# Mutating a nanobody against ADP-ribosyl-(dinitrogen reductase) hydrolase

The target was ADP-ribosyl-(dinitrogen reductase) hydrolase from Pseudomonadota, possibly just one domain of it. The nanobody's site consisted mostly of loops, with a few helix and strand residues.

Target: MKNLEISGGVLDKLANKHQVERKEVEQCFRNINGPLLIDNREDHRTNPPTLWFLSYTNKGRLLKIAYIQRGSTIHLRTCYEPNQNEISIYTSHTKRRVK

Starting nanobody: EVQLVESGGRLVRTGGSLRLSCAASGRISDILLVGWFRQAPGKEREVVAAIGWYGSQTWHADFVKGRFTISRDNAKNTVYLQMNSLKPEDTAVYYCAAEELLVLGDFETYWGQGTQVTVSS

The predicted pose of the binder on its target:
Amino acid sequence: MKNLEISGGVLDKLANKHQVERKEVEQCFRNINGPLLIDNREDHRTNPPTLWFLSYTNKGRLLKIAYIQRGSTIHLRTCYEPNQNEISIYTSHTKRRVK
Amino acid sequence: EVQLVESGGRLVRTGGSLRLSCAASGRISDILLVGWFRQAPGKEREVVAAIGWYGSQTWHADFVKGRFTISRDNAKNTVYLQMNSLKPEDTAVYYCAAEELLVLGDFETYWGQGTQVTVSS
């Protein structure tokens, strides 16, 4: 995935706190099969907006990906195993998908 | 593969209202997100509002808070920007853009040609 930027600070957090590798993030982007959701929480607002989704790695690990897009570059904000509330939120939006 | 066509831009007076439309066609099933952007002469393009293609989630920049509303009509594959209480500083070319997931897992951004909004004093 050629336009994915992960800062050193974010890489450290992924490895040490969440045990997530860059390749798992890339797999989640390739395997996306659902909506992109907007993080519109007032205390987490960004410009451009932070987007997030849930996806599986190739080995079936479920991860939440949060990122900002600036032009053609995707800046990863975080990636970790979602809690049940986040899964419920994401699932509620998949039933409205138009295909 | 995705085509976006903006319409509705015109000259309006300060305090007026205007509705922009962004009609999507082509392989629209792979669109994930649509945004409205604007660019005034000599300025960088800036995001105004965004909406999820599949959901009802919306985002609006603080500088348009309470004045602009993004919406979507799924039956028409069209995204709208309702612009109220217009000010001269809203004068810009307005663009819609769509994020599409490519086969290799890369995102692609498709842009419309833009529609001019001019707000006179």

The site included target loop residues I32 to I38, N40, E42 and R45 to P49, along with helical F29 and strand residues L51, Q69 and I74. Numbering is sequential along each chain, not an antibody scheme.

All structures and outcomes here were computed, not measured. Each variant carried mutations in the nanobody and was compared with the baseline, the best design up to that point.

## L101→G

L101 in CDR3 rested against target I32. Replacing it with glycine lowered predicted affinity, and the mutation was dropped. No reliable pose emerged, but glycine removes the side chain and loosens the backbone, either of which could have cost the loop its hold.

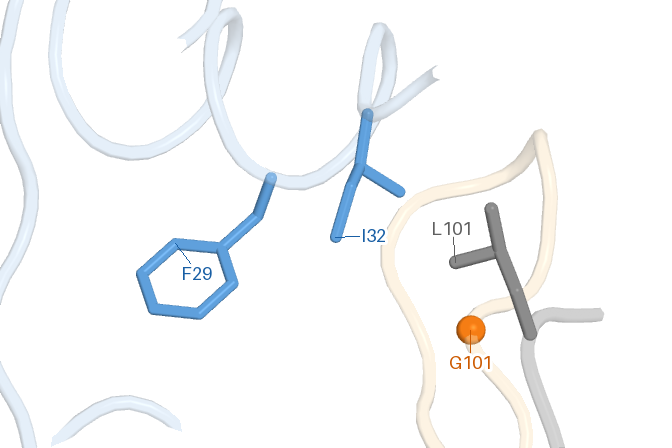
L101→G near target F29 and I32, with the old side chain in gray, the new residue in orange and target residues in blue. In every panel, a dashed line is a polar contact in that particular model; the discussion ignores those that don't recur across predictions.

## S29→Y and L32→I

In CDR1, S29 had no consistent partner, while L32 lay against target L36. Predicted affinity fell sharply with this pair, so the baseline stood. The pose was too uncertain to interpret. Tyrosine's bulk or isoleucine's branching near the backbone might have disturbed the loop, but neither was tested alone.

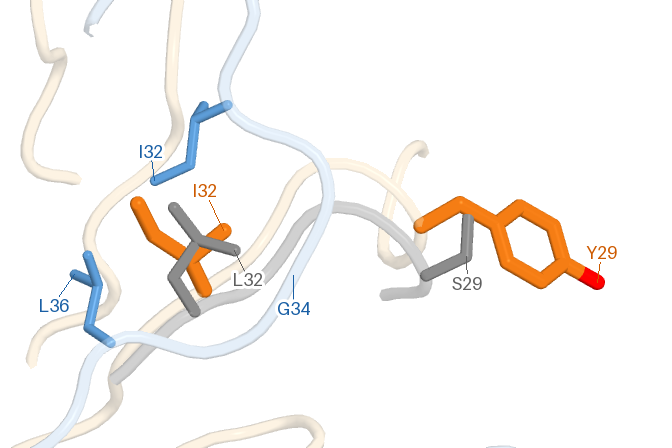
S29→Y and L32→I with target I32, G34 and L36.

## Q57→S

Q57 in CDR2 touched target L37 and I38 and hydrogen-bonded to the I38 backbone. Serine left predicted affinity about level and was not adopted. It kept only the packing against I38, which suggested that glutamine's longer reach was dispensable in this baseline.

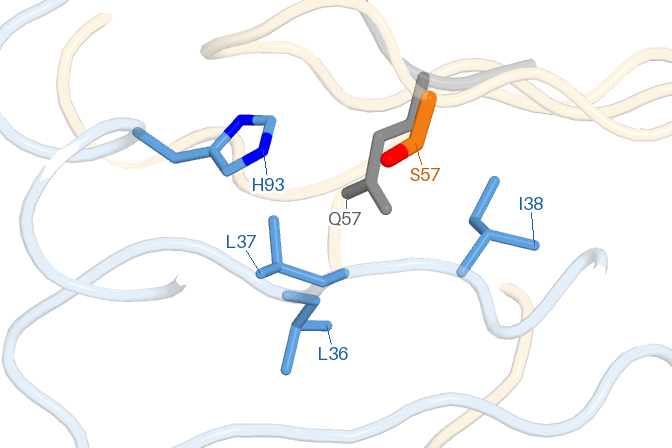
Q57→S with target L36, L37, I38 and H93.

## Y54→Q and L101→D

Binder Y54 in CDR2 leaned on target R97, and binder L101 on target I32. Together the mutations produced a large fall in predicted affinity and were discarded. There was no dependable pose. Placing a carboxylate beside hydrophobic I32 was a plausible penalty, though losing the tyrosine ring could also have contributed.

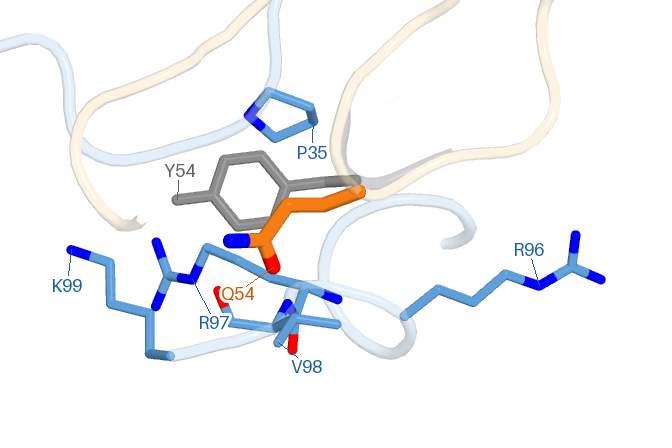
Y54→Q laid onto the earlier design's pose, with target P35, R96, R97, V98 and K99.

## S29→D and T109→Y

Binder S29 lacked a stable contact, and T109 in CDR3 only grazed target Q69. Predicted affinity fell, leaving the starting design in place. The variant could not be positioned with confidence, so it was unclear whether the new charge or the larger ring was responsible.

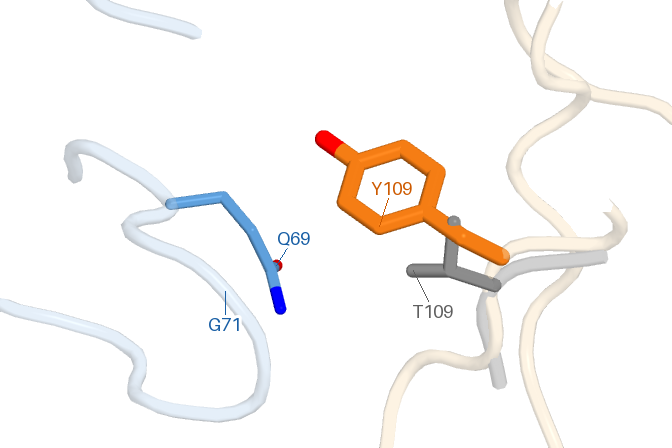
T109→Y with target Q69 and G71.

## F107→Q

F107 in CDR3 sat against target F29, L36, Y67 and I74. With glutamine there, predicted affinity fell, and phenylalanine stayed. Although no trustworthy pose was available, a polar amide was probably a poor match for this largely hydrophobic patch.

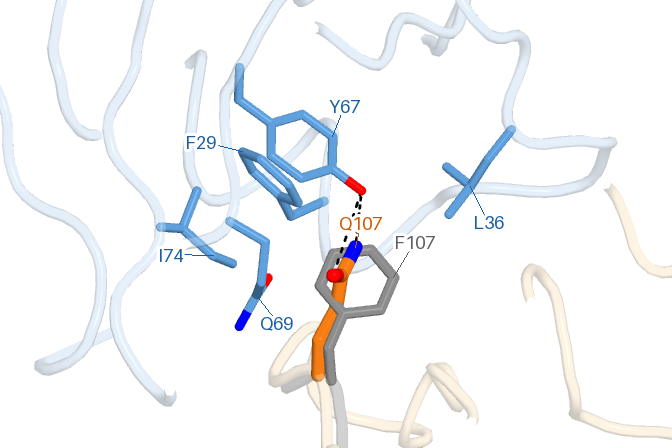
F107→Q with target F29, L36, Y67, Q69 and I74.

## S29→G and I51→V

This variant changed the unengaged binder S29 along with I51 in CDR2, which brushed target I38. Predicted affinity hardly moved, and neither mutation was kept. Binder G29 and V51 made only glancing contact with target R97 and I38, respectively, while binder Q57 picked up target H93. Both mutated positions seemed peripheral.

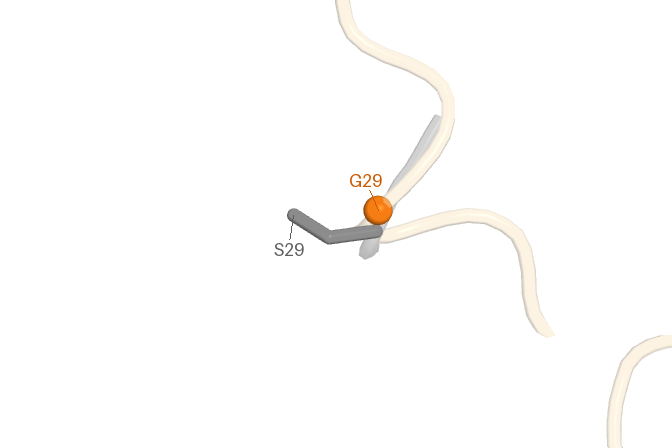
S29→G, with no target residue close enough to draw.

## F107→M

Methionine replaced the binder ring that touched target F29, L36, Y67 and I74. Predicted affinity held steady, and the baseline remained. M107 packed against I74 alone. Set beside the glutamine result, this suggested that hydrophobic character mattered more than preserving each contact.

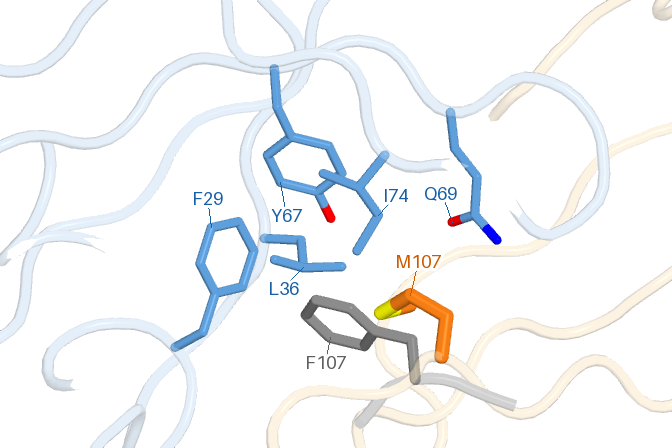
F107→M with target F29, L36, Y67, Q69 and I74.

## D106→E

D106 in CDR3 just reached target M1. Lengthening it to glutamate made no appreciable difference to predicted affinity, so aspartate stayed. E106 had no persistent contact, consistent with a conservative swap at the interface's edge.

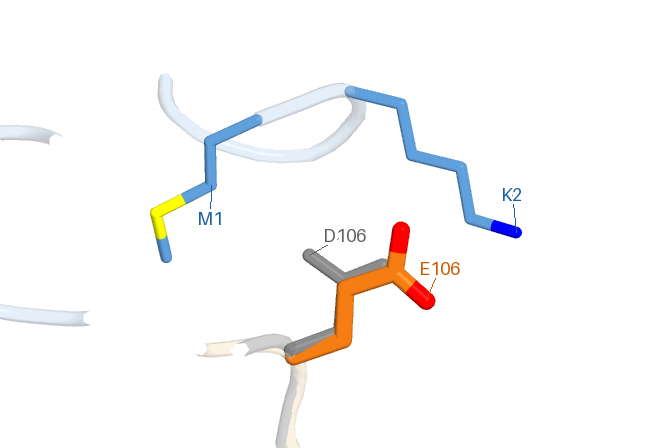
D106→E with target M1 and K2.

## E99→L

E99 in CDR3 made light contact with target Q69. Predicted affinity was essentially unchanged by leucine, which was not carried forward. L99 skimmed target L36, L51, Y67 and Q69, while binder Y54 lost its packing with target R97. The new contacts may have been too loose to add much.

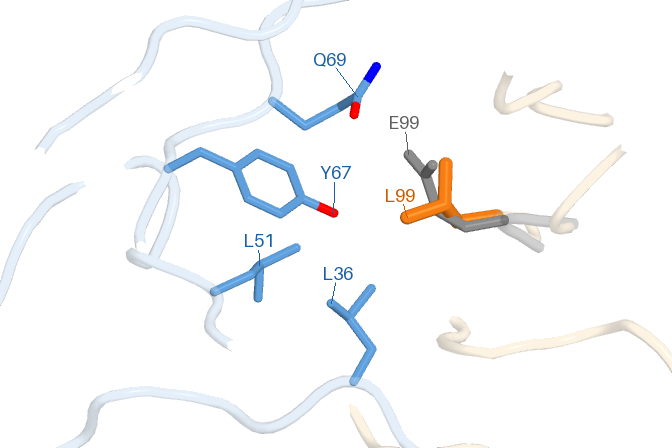
E99→L with target L36, L51, Y67 and Q69.

## L101→R

Arginine replaced the CDR3 leucine lying against target I32. Predicted affinity rose, and this variant became the baseline.

R101 still packed against I32 and also hydrogen-bonded to its backbone. Arginine's aliphatic stem can stand in for leucine while its tip donates to a carbonyl, a likely reason for the gain. Other contacts moved too: binder F107 traded target I74 for I32, binder N74 bonded to the backbone of target V98, and binder R72 came near the similarly charged target R97.

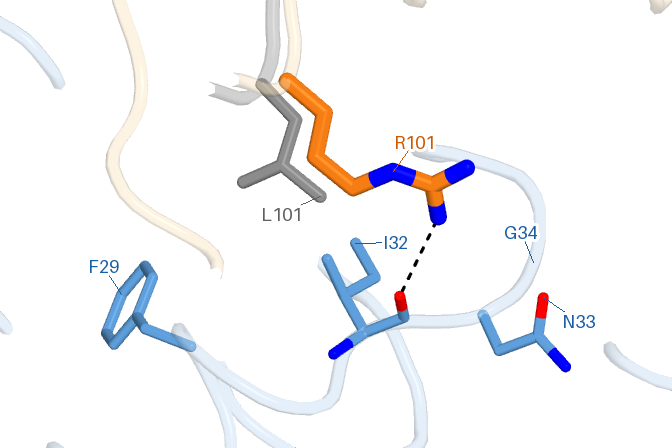
L101→R with target F29, I32, N33 and G34.

## I51→M and E99→F

In the new baseline, binder I51 grazed target I38, and binder E99 hydrogen-bonded to target Q69. The pair left predicted affinity much the same and was set aside. M51 still only brushed I38, and F99 packed against Q69, perhaps an even trade for the hydrogen bond. Binder Y54, R72 and N74 also lost their contacts with target R96, R97 and V98.

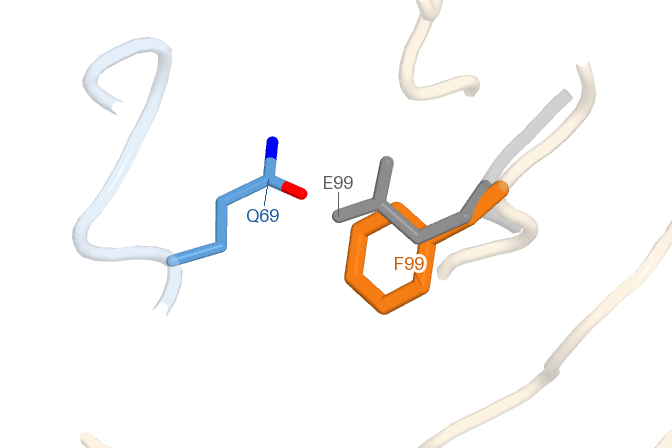
E99→F with target Q69.

## G52→V and T109→N

G52 in CDR2 scarcely reached target I38, while binder T109 now hydrogen-bonded to target Q69. A large rise in predicted affinity followed, and both mutations joined R101 in the baseline.

V52 packed against I38, and N109 only skimmed Q69. The pose shifted, and binder Y54, R72 and N74 lost their contacts with target R96, R97 and V98. Valine plausibly filled space that glycine had left beside I38, but its contribution could not be separated from that of N109.

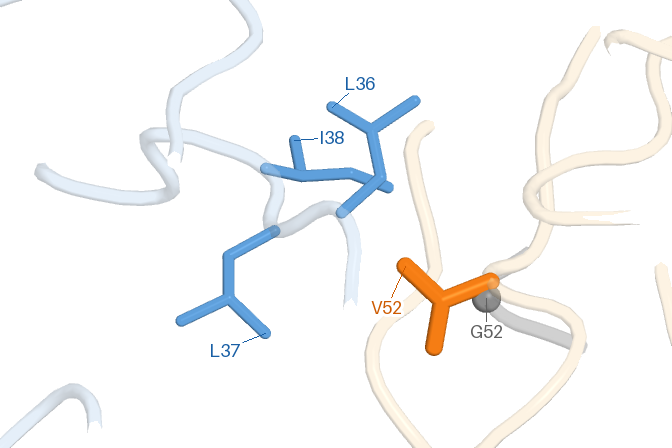
G52→V with target L36, L37 and I38.

## R101→F

After the shift, binder R101 only lightly touched target I32 and N33. Phenylalanine sent predicted affinity down steeply, so arginine was retained. No reliable pose was found, and those faint contacts did not explain so large a loss. A rigid ring with no hydrogen-bond donor may have fitted this target loop poorly.

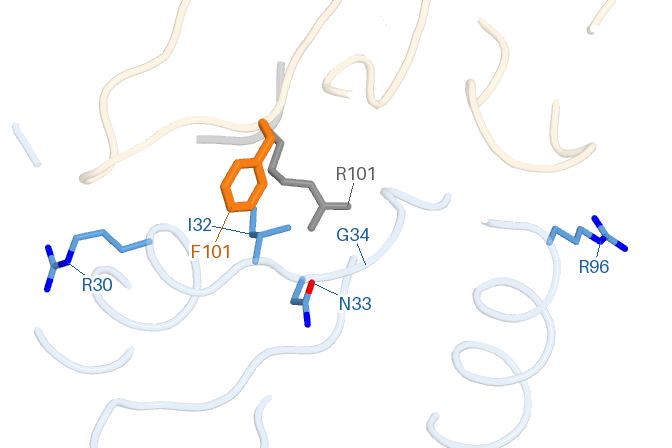
R101→F with target R30, I32, N33, G34 and R96.

## E100→M

E100 in CDR3 had no lasting contact with the target. Predicted affinity rose with methionine, which was added to the baseline. M100 had no steady partner either, so contacts did not account for the gain. Removing the charge might have influenced the loop's shape or electrostatics.

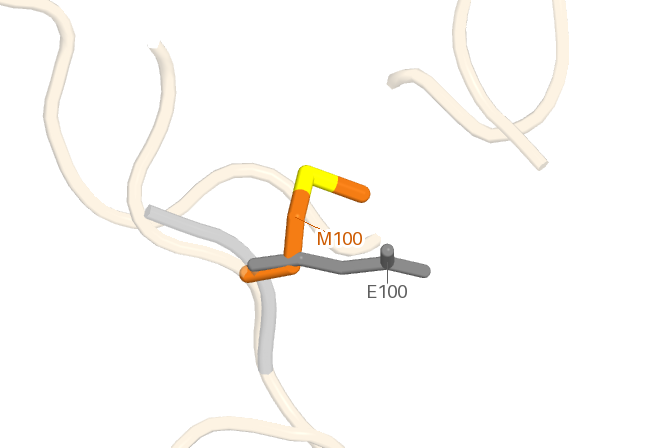
E100→M, with no target residue near enough to be shown.

## F107→L

By now binder F107 lay against target F29 and I74. Leucine gave about the same predicted affinity and was not taken up. L107 contacted target F29, I32, Y67 and I74, again suggesting that this patch accepted several hydrophobic shapes.

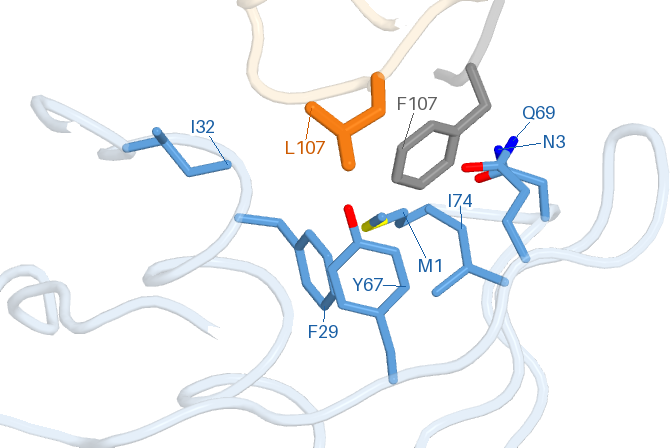
F107→L with target M1, N3, F29, I32, Y67, Q69 and I74.

## W59→Y

W59 in CDR2 spanned target I38, N47 and P49. Predicted affinity fell heavily with tyrosine, and tryptophan stayed. Y59 still touched I38 and P49 and formed a hydrogen bond to N47. That bond apparently could not make up for the broader packing surface of the indole.

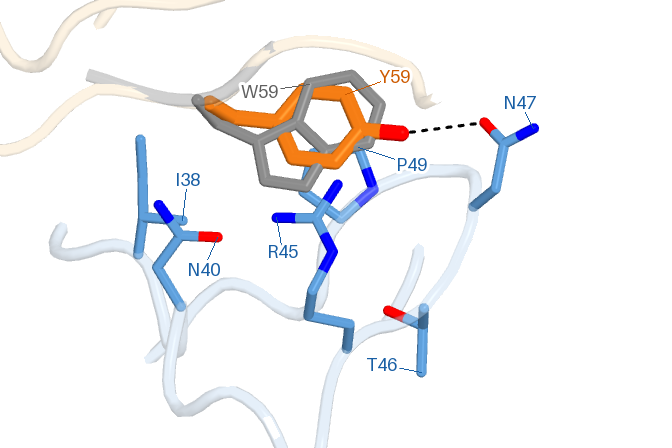
W59→Y with target I38, N40, R45, T46, N47 and P49.

## Q57→S on the updated baseline

Binder Q57 still lay against target L37 and I38 and bonded to the I38 backbone. This time serine caused a steep fall in predicted affinity and was rejected. S57 merely grazed target I38 and N40, whereas in the starting design it had kept packing against I38. The intervening mutations and shifted pose had probably made glutamine's reach more important, so the earlier neutral result did not transfer.

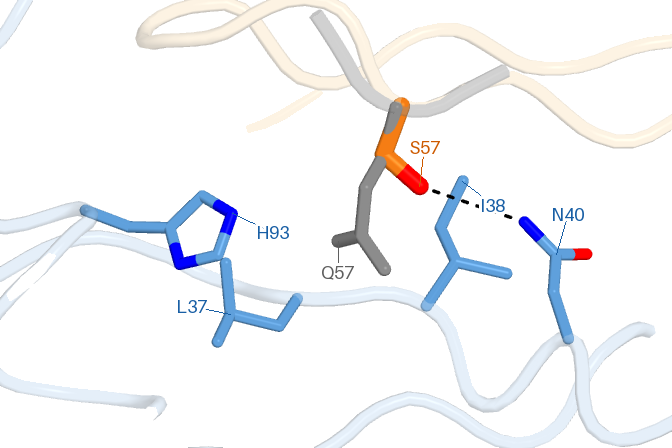
Q57→S with target L37, I38, N40 and H93.

## The resulting design

The best design carried G52→V, E100→M, L101→R and T109→N. Its predicted affinity was far above that of the start, and its interface was modelled with confidence.

Final nanobody: EVQLVESGGRLVRTGGSLRLSCAASGRISDILLVGWFRQAPGKEREVVAAIVWYGSQTWHADFVKGRFTISRDNAKNTVYLQMNSLKPEDTAVYYCAAEMRLVLGDFENYWGQGTQVTVSS

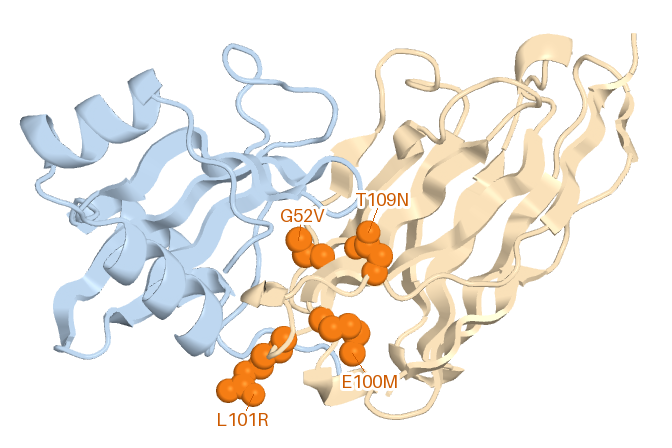
The final complex, with the target pale blue, the binder pale orange and side chains that differ from the start as orange spheres.

## What the predictions favored

The predictions favored close CDR2 packing around target I38: a broad tryptophan at binder position 59 and a glutamine at 57 long enough to reach the target backbone. Binder V52 joined that cluster, though its benefit was seen only together with N109, which bonded to the backbone of target G71 in the final model.

In CDR3, arginine was the best residue tried at 101, where it could hydrogen-bond to the backbone of target I32. Position 107 favored a hydrophobic side chain near target F29 and I74, with phenylalanine, methionine and leucine roughly equivalent. Methionine outperformed glutamate at 100 without a steady contact.

Around these, binder L32 packed against target L36, and binder L33 against target I38 and L51. Framework D62 and K65 formed salt bridges with target R45 and E42, respectively. None of these was tested alone, while the mutations tried at binder 51, 99 and 106 made little difference.

The predictions argued against glycine or phenylalanine at 101, glutamine at 107, tyrosine at 59 and, in the improved design, serine at 57. They also disfavored S29→Y with L32→I, Y54→Q with L101→D, and S29→D with T109→Y, although only as pairs.